# Refining a nanobody against a SUI1 domain

An arginine projects from a helix of the target, a SUI1 domain-containing protein from leotiomyceta, placing a positive charge beside a patch of hydrophobic side chains. Here a nanobody directed at that surface is edited in successive trials, each made on the best design so far, called the current lead.

Target sequence: MSIENLKSFDPFAEADDDTGDIKKVENHIHIRIQQRNGRKSLTTVTGLPAKFDPGKILTFFRKEFACNGNKVNDEKAGEVIQLQGDQRKKVLDFLVDKKSGLGLNPDNITVHGA

Starting nanobody: QVQLQESGGGLVQAGGSLRLSCAASGTISSINSMGWYRQAPGKQREWVAGITIDGLEFYADFVKGRFTISRDNAKNTVFLQMNSLKPEDTAVYYCNRIGLGEGGRRLPWGKGTQVTVSS

Here is the predicted structure of the unmutated complex.
Amino acid sequence: MSIENLKSFDPFAEADDDTGDIKKVENHIHIRIQQRNGRKSLTTVTGLPAKFDPGKILTFFRKEFACNGNKVNDEKAGEVIQLQGDQRKKVLDFLVDKKSGLGLNPDNITVHGA
Amino acid sequence: QVQLQESGGGLVQAGGSLRLSCAASGTISSINSMGWYRQAPGKQREWVAGITIDGLEFYADFVKGRFTISRDNAKNTVFLQMNSLKPEDTAVYYCNRIGLGEGGRRLPWGKGTQVTVSS
Repeated sequence: MSIENLKSFDPFAEADDDTGDIKKVENHIHIRIQQRNGRKSLTTVTGLPAKFDPGKILTFFRKEFACNGNKVNDEKAGEVIQLQGDQRKKVLDFLVDKKSGLGLNPDNITVHGA
Repeated sequence: QVQLQESGGGLVQAGGSLRLSCAASGTISSINSMGWYRQAPGKQREWVAGITIDGLEFYADFVKGRFTISRDNAKNTVFLQMNSLKPEDTAVYYCNRIGLGEGGRRLPWGKGTQVTVSS
């Protein structure tokens, strides 16, 4: 998968992760929706693998989804991406798309309902 | 323990349609995401579609608008409407939960339902 422009500083790790063989503990990604102040909602994304740069991903999300967004650091969840509105579908589509996204395994992603 | 039974598969010509059903023997109304997978001969099982408890639908990119997932939580059933079928859609189709690392566990796999699309 060609996602080098969105990876952190080790994008060369190996072109094909399926030959890495290693017994890695994969992070589990959570896509949540929060409703606050009545009708405004926020989409949060936690658990992105360390090889991805959350700042670059946030910039991509803001541009492609035409929404505001923020990145915060949580003591327990680590880097959290916040997006204005219900962006859960667009986020999931990007994470799993093998051509124009990150090509991640959907079994490692949970999309939460309201 | 919840058991899953897939049905609705069959032999169909390219361009045709099928509607798959997944009946659960117990409640799935608390499971965040349910979904469909498929396994073609000689390939690994791959994700096809998913739907959240509140009805938000997700699809693999190869679906390209041809399939529609739905769920009826009161009847503990998940559906997959498949239109514009292609020979490469030939596979055994399975349903299950999605999102294994949240402390949830995969439900026992059903037998699946065979979908065969002839050219």

Every statement about binding rests on a computed assessment of the interface, and the structures too are predicted rather than measured. Numbering runs sequentially along each chain and follows no antibody scheme.

The arginine is target Arg88, and in the starting model it forms a salt bridge with Asp54 in the binder's CDR2. Nearby, binder Phe58 covers target Leu92 and Val111. Target Asp107, in a loop, meets the binder's framework Tyr37 and its CDR3 residues Leu100 and Arg106.

## Trial 1: D54S/E57Q

The predicted outcome of D54S/E57Q is a large loss of binding. Besides pairing with target Arg88, binder Asp54 rests against target Gly113 and hydrogen-bonds to the backbone of Ala114, whereas binder Glu57 only grazes target Lys89. The variant cannot be placed reliably. Removing negative charge from beside two basic residues is a plausible cause, though the replacements cannot be judged separately.

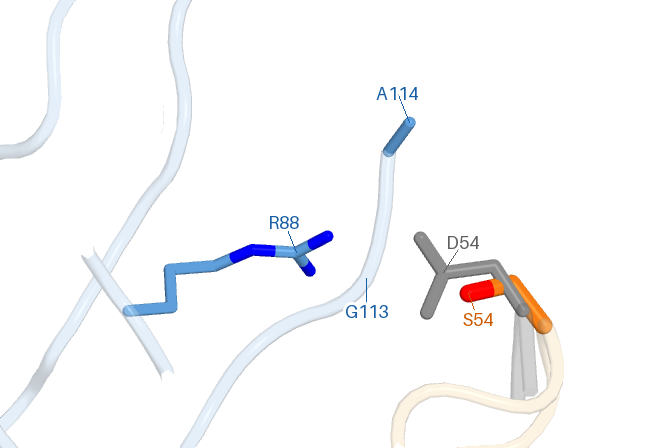
D54S laid onto the earlier pose, with the old side chain gray, the new one orange and target Arg88, Gly113 and Ala114 blue. Each close-up shows one of several predicted models, with close polar atoms joined by dashes; the text goes by what most predictions agree on, which may be fewer bonds.

## Trial 2: F58A

Grafting F58A onto the current lead loosens its modelled grip. The binder's Phe58 ring lies against target Leu92 and Val111, and with alanine there is no dependable pose. A methyl group is probably too small to cover this hydrophobic patch.

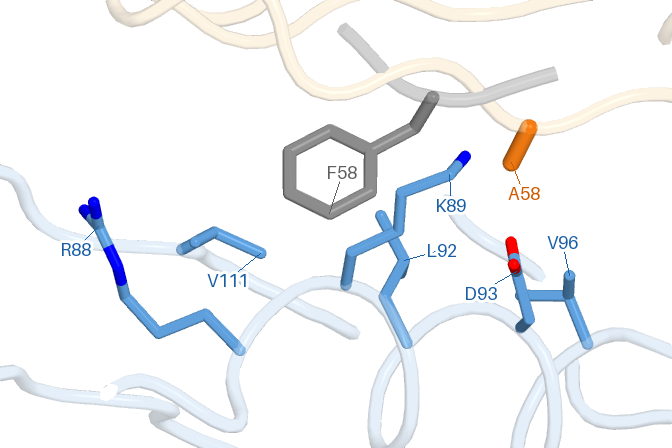
F58A, with target residues including Leu92, Val96 and Val111.

## Trial 3: G99I

The computed verdict on G99I is sharply reduced binding. Gly99, in CDR3, skims target His28, Pro106, Asp107, Ile109 and Thr110, while the isoleucine variant finds no convincing position. Glycine lets a loop approach closely and bend unusually, and a branched side chain may interfere with either.

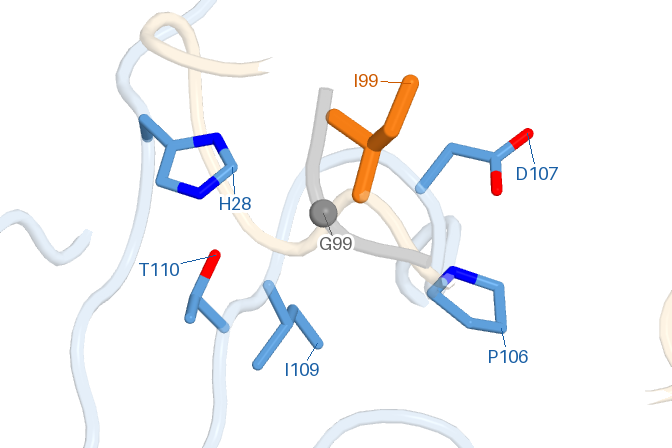
G99I laid onto the earlier pose, with target His28, Pro106, Asp107, Ile109 and Thr110.

## Trial 4: G101N/E102Q

In silico, the G101N/E102Q variant's affinity is on par with the current lead's. In CDR3, Gly101 makes a backbone hydrogen bond to target His28; Asn101 instead leans on that histidine and hydrogen-bonds to target Asn108. Binder Gln102 reaches target His28 and His30, where Glu102 has no lasting partner. New contacts need not bring a net gain, and the pair is not kept.

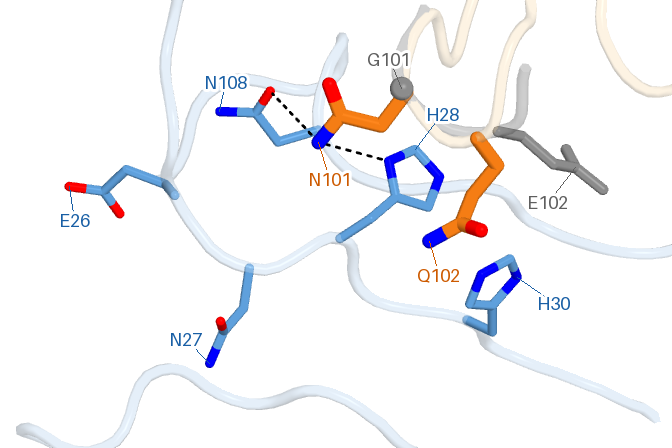
G101N/E102Q near target His28, His30 and Asn108, with the old binder laid onto the new pose.

## Trial 5: N32R/R106I

For N32R/R106I, the predicted outcome is a large loss. Asn32, in CDR1, only brushes the target stretch from Thr110 to Gly113, but binder Arg106 forms a salt bridge with target Asp107. The variant's placement is uncertain. Isoleucine cannot keep that bridge, and a bulky arginine in CDR1 may add trouble of its own.

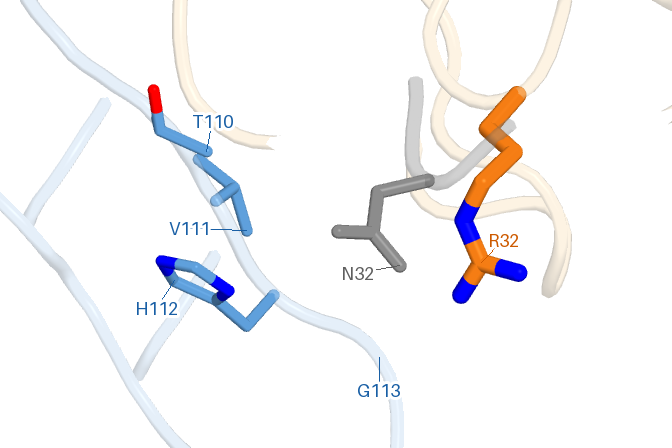
N32R, with target Thr110, Val111, His112 and Gly113.

## Trial 6: D54Y

Adding D54Y to the current lead greatly loosens its predicted grip. No trustworthy pose remains, and this time the loss belongs to binder position 54 alone. Tyrosine lacks the charge to pair with target Arg88 and may be too large to sit beside Gly113 and Ala114.

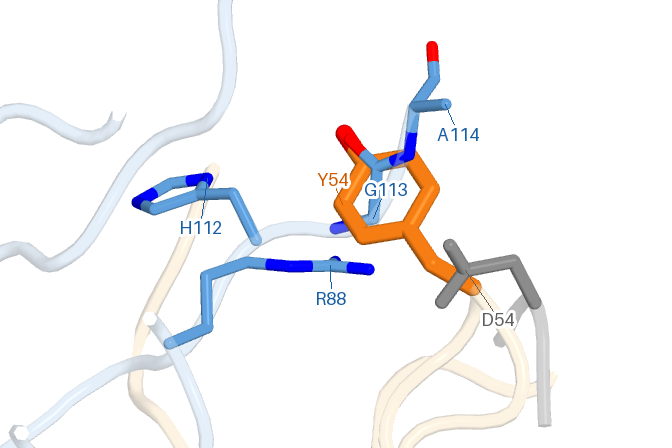
D54Y laid onto the earlier pose, near target Arg88, Gly113 and Ala114.

## Trial 7: G99F

The verdict on G99F is reduced binding in the model. A ring replaces the glycine that runs close to the target's Asp107 loop, and the complex becomes poorly defined. The loss is smaller than with isoleucine, so size alone is unlikely to explain both results.

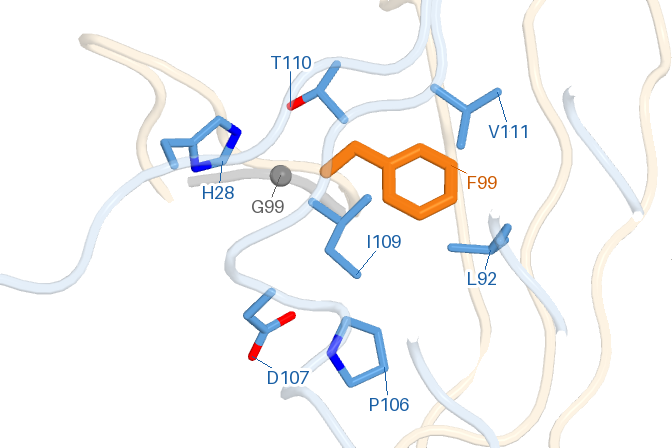
G99F laid onto the earlier pose, near target His28, Pro106, Asp107 and Ile109.

## Trial 8: G99N/L100M

The computed affinity of G99N/L100M declines relative to the current lead. Binder Leu100 shares a backbone-to-backbone hydrogen bond with target Asp107, which methionine could in principle keep, but the variant gives no reliable pose to inspect. Losing Gly99 is again a suspect, although Met100 may contribute.

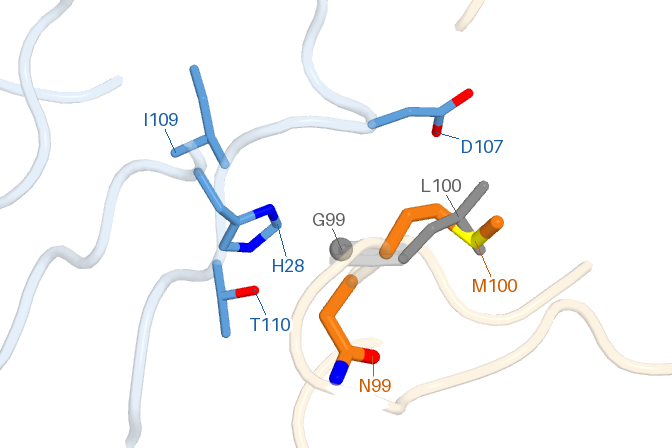
G99N/L100M laid onto the earlier pose, with target His28, Asp107, Ile109 and Thr110.

## Trial 9: N32M/G101S

The outcome of N32M/G101S is a predicted improvement in engagement of the target. Binder Met32 gives up the faint contacts of Asn32, and Ser101 rests against target His28 in place of glycine's backbone hydrogen bond.

The pose also shifts. Binder Phe58 trades target Val111 for Val96, and binder Ile98 meets target Pro106. Meanwhile, binder Ser33 loses its hydrogen bond to the target's Val111 backbone, and binder Tyr37 sits less snugly against target Asp107. The gain may come from this reseating, with neither replacement earning sole credit. Both enter the current lead.

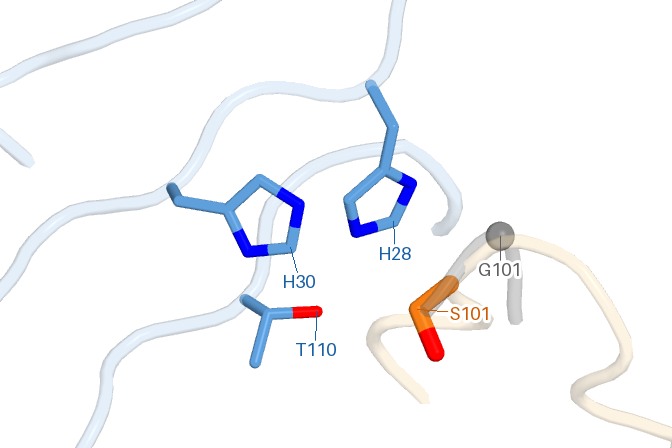
G101S, with target His28, His30 and Thr110.

## Trial 10: I98L/L100S

Grafting I98L/L100S onto the current lead severely weakens its modelled grip. Binder Ile98 lies against target Pro106, and the binder's Leu100 backbone hydrogen-bonds to target His28 and Asp107. The variant has no credible placement. Backbone bonds depend on loop shape, which either new side chain might disturb.

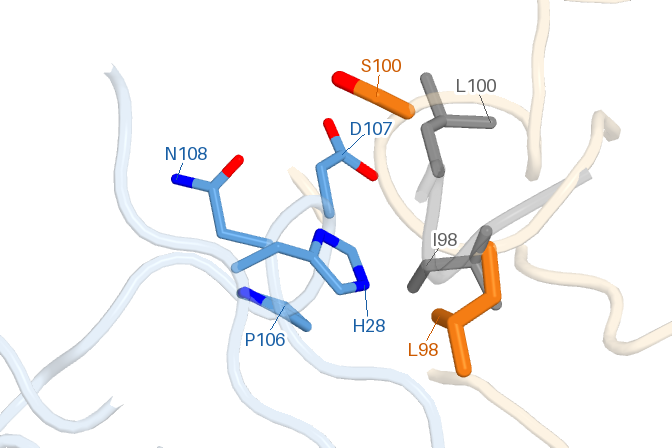
I98L/L100S laid onto the earlier pose, with target His28, Pro106, Asp107 and Asn108.

## Trial 11: D54G/E102Y

The predicted verdict on D54G/E102Y is greatly reduced binding. Glycine removes the binder's carboxylate facing target Arg88, while tyrosine replaces a glutamate that scarcely reaches target His30. The new pose is unresolved. This fits the earlier losses on replacing Asp54, without clearing Tyr102.

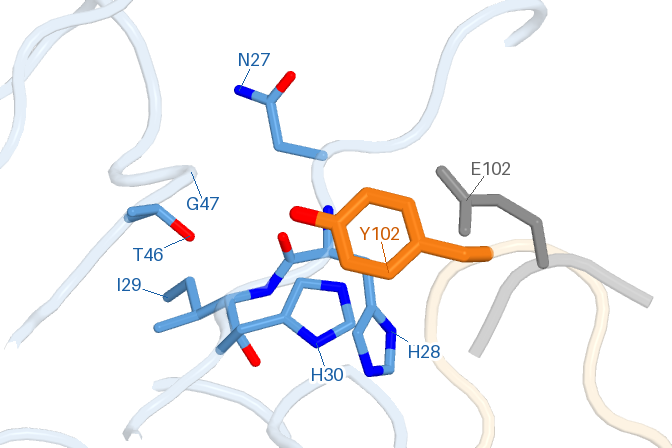
E102Y laid onto the earlier pose, near target His28, Ile29 and His30.

## Trial 12: G55D/S101G

In silico, the affinity of G55D/S101G improves greatly over the current lead. Position 55, in CDR2, has no persistent target contact as glycine or aspartate. The restored binder Gly101 only skims target His28 and Thr110, where serine sat against His28. These contacts do not explain the gain. Extra negative charge on the loop facing target Arg88 and Lys89 might help, as might a more flexible CDR3. Both replacements are carried forward.

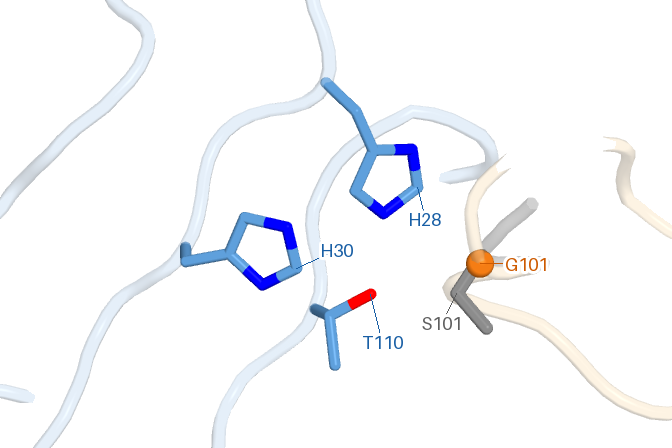
S101G, with target His28, His30 and Thr110.

## Trial 13: G99K/R106K

The computed outcome of G99K/R106K is a large loss. In the current lead, the Gly99 backbone hydrogen-bonds to target Thr110, and binder Arg106 pairs with target Asp107. The variant cannot be positioned with confidence. Lys106 keeps the charge but lacks arginine's flat hydrogen-bonding head, and Lys99 may crowd the loop.

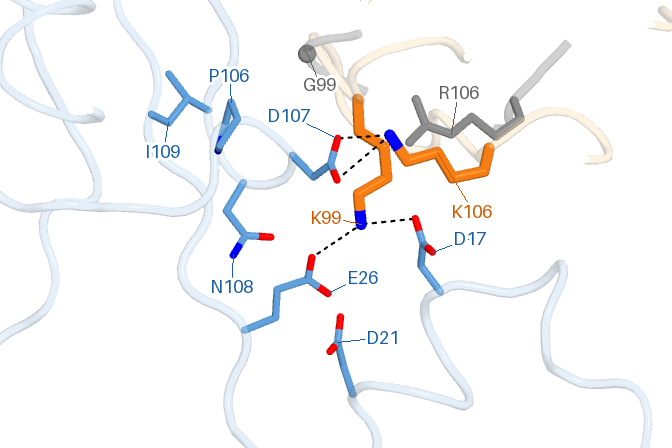
G99K/R106K, with target residues including Pro106, Asp107, Asn108 and Ile109.

## Trial 14: E102Y/G103Y

Putting E102Y/G103Y into the current lead greatly loosens its predicted grip. Neither CDR3 position holds a lasting target contact before or after, so direct contacts offer no explanation. The pose does move, suggesting that two large rings, or the loss of a glycine, reshape the loop.

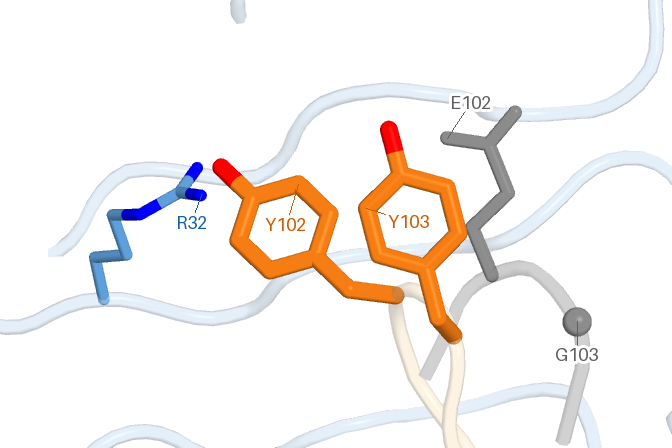
E102Y/G103Y, with target Arg32.

## Trial 15: S33M

The verdict on S33M is improved predicted binding. Ser33, in CDR1, hardly reaches target Val111, whereas methionine lies across both Thr110 and Val111. Its long, flexible, nonpolar side chain seems to suit this strand.

Binder Met32 also settles against target Thr110. In exchange, binder Ile53 and Phe58 lose contact with target Gly113 and Val96 respectively, and binder Gly99 loses its hydrogen bond to target Thr110. As a single replacement, S33M takes the credit for the net gain, and it joins the current lead.

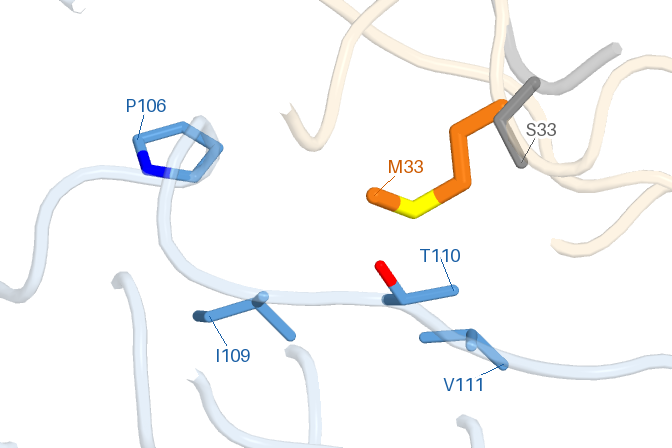
S33M, with target Pro106, Ile109, Thr110 and Val111.

## Trial 16: M32N/E102D

The modelled affinity of M32N/E102D is about level with the current lead's. Binder Asn32 contacts target Thr110 as methionine does, and binder Asp102 gains a contact with target His30, while binder Leu100 no longer nestles against target Asp107. Met32 therefore looks dispensable here, unless Asp102 compensates for it. The current lead stays.

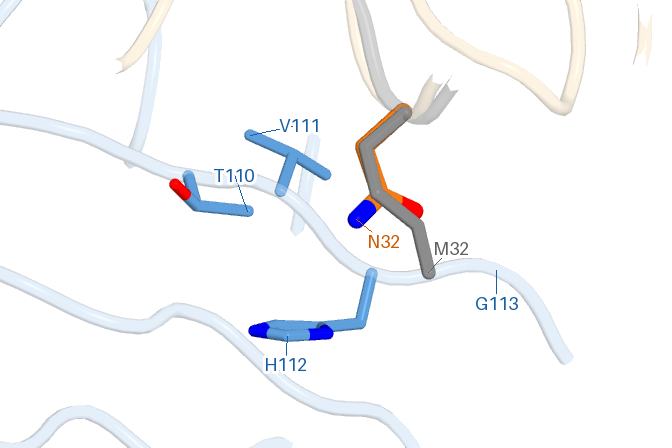
M32N, with target Thr110, Val111, His112 and Gly113.

## Trial 17: L56V/L100F

The predicted outcome of L56V/L100F is a large loss of engagement. Leu56, in CDR2, lies along target Arg88 and Lys89, while binder Leu100 both touches target Asp107 and bonds to its backbone. No clear pose emerges for the variant. Valine may be too short to reach the hydrocarbon stems of the basic residues, or phenylalanine too bulky for its place.

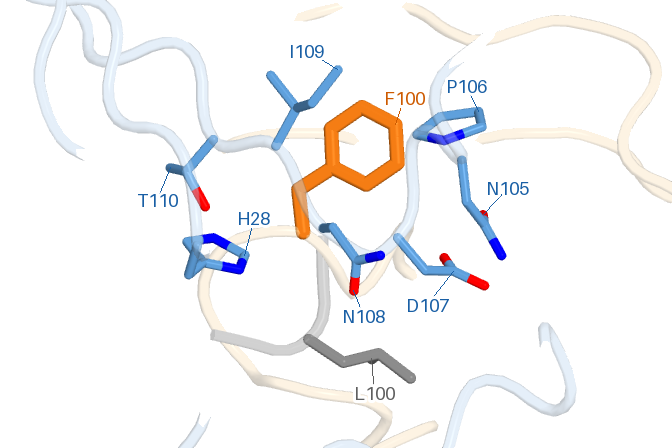
L100F laid onto the earlier pose, near target His28, Asp107 and Asn108.

## Trial 18: M33R/R105K

Grafting M33R/R105K onto the current lead sharply loosens its computed grip. Binder Met33 covers target Thr110 and Val111, while Arg105 in CDR3 has no stable partner. The variant's pose is unreliable. Placing a charge on that largely nonpolar surface seems the likelier cause, though neither replacement is tested alone.

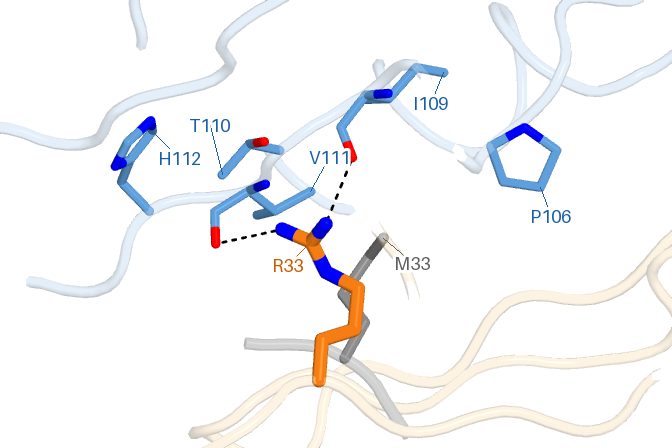
M33R, with target residues including Ile109, Thr110 and Val111.

## The final design

The best design is the one from trial 15, which differs from the start by N32M/S33M/G55D. It is predicted to bind far better than the starting nanobody, and its interface is modelled with confidence.

Final nanobody: QVQLQESGGGLVQAGGSLRLSCAASGTISSIMMMGWYRQAPGKQREWVAGITIDDLEFYADFVKGRFTISRDNAKNTVFLQMNSLKPEDTAVYYCNRIGLGEGGRRLPWGKGTQVTVSS

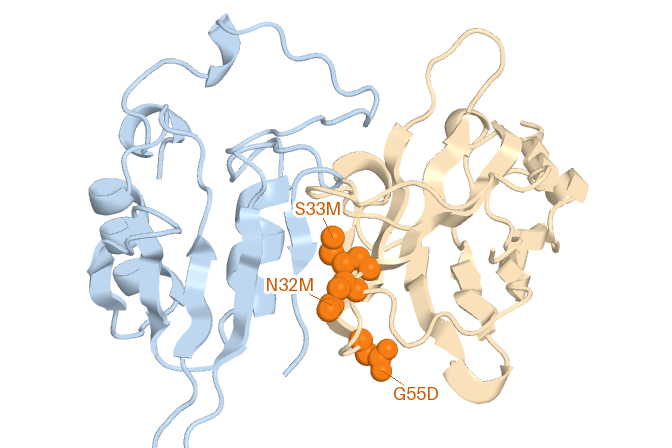
The whole final complex, with the target pale blue, the binder pale orange and the side chains changed by N32M/S33M/G55D as orange spheres.

## What this target wants from a binder

The predictions favor two charged anchors: a short acidic side chain at binder position 54 for target Arg88, and arginine at binder position 106 for target Asp107, supported by binder Tyr37 and the Leu100 backbone. The evidence for Arg106 comes only from paired replacements.

Around these anchors, they favor sizeable nonpolar side chains. Binder Met33 covers target Thr110 and Val111, and binder Phe58 covers target Leu92. Less directly tested are binder Leu56 along target Arg88 and Lys89, and binder Trp47 and Ile98 at target Pro106. Binder Asp55 and Gly101 are favored as a pair, for reasons the contacts leave open.

Within the binder, the predictions argue against replacing Gly99 or Asp54, or trimming Phe58 to alanine. More tentatively, they also disfavor arginine at position 33 and tyrosines at positions 102 and 103.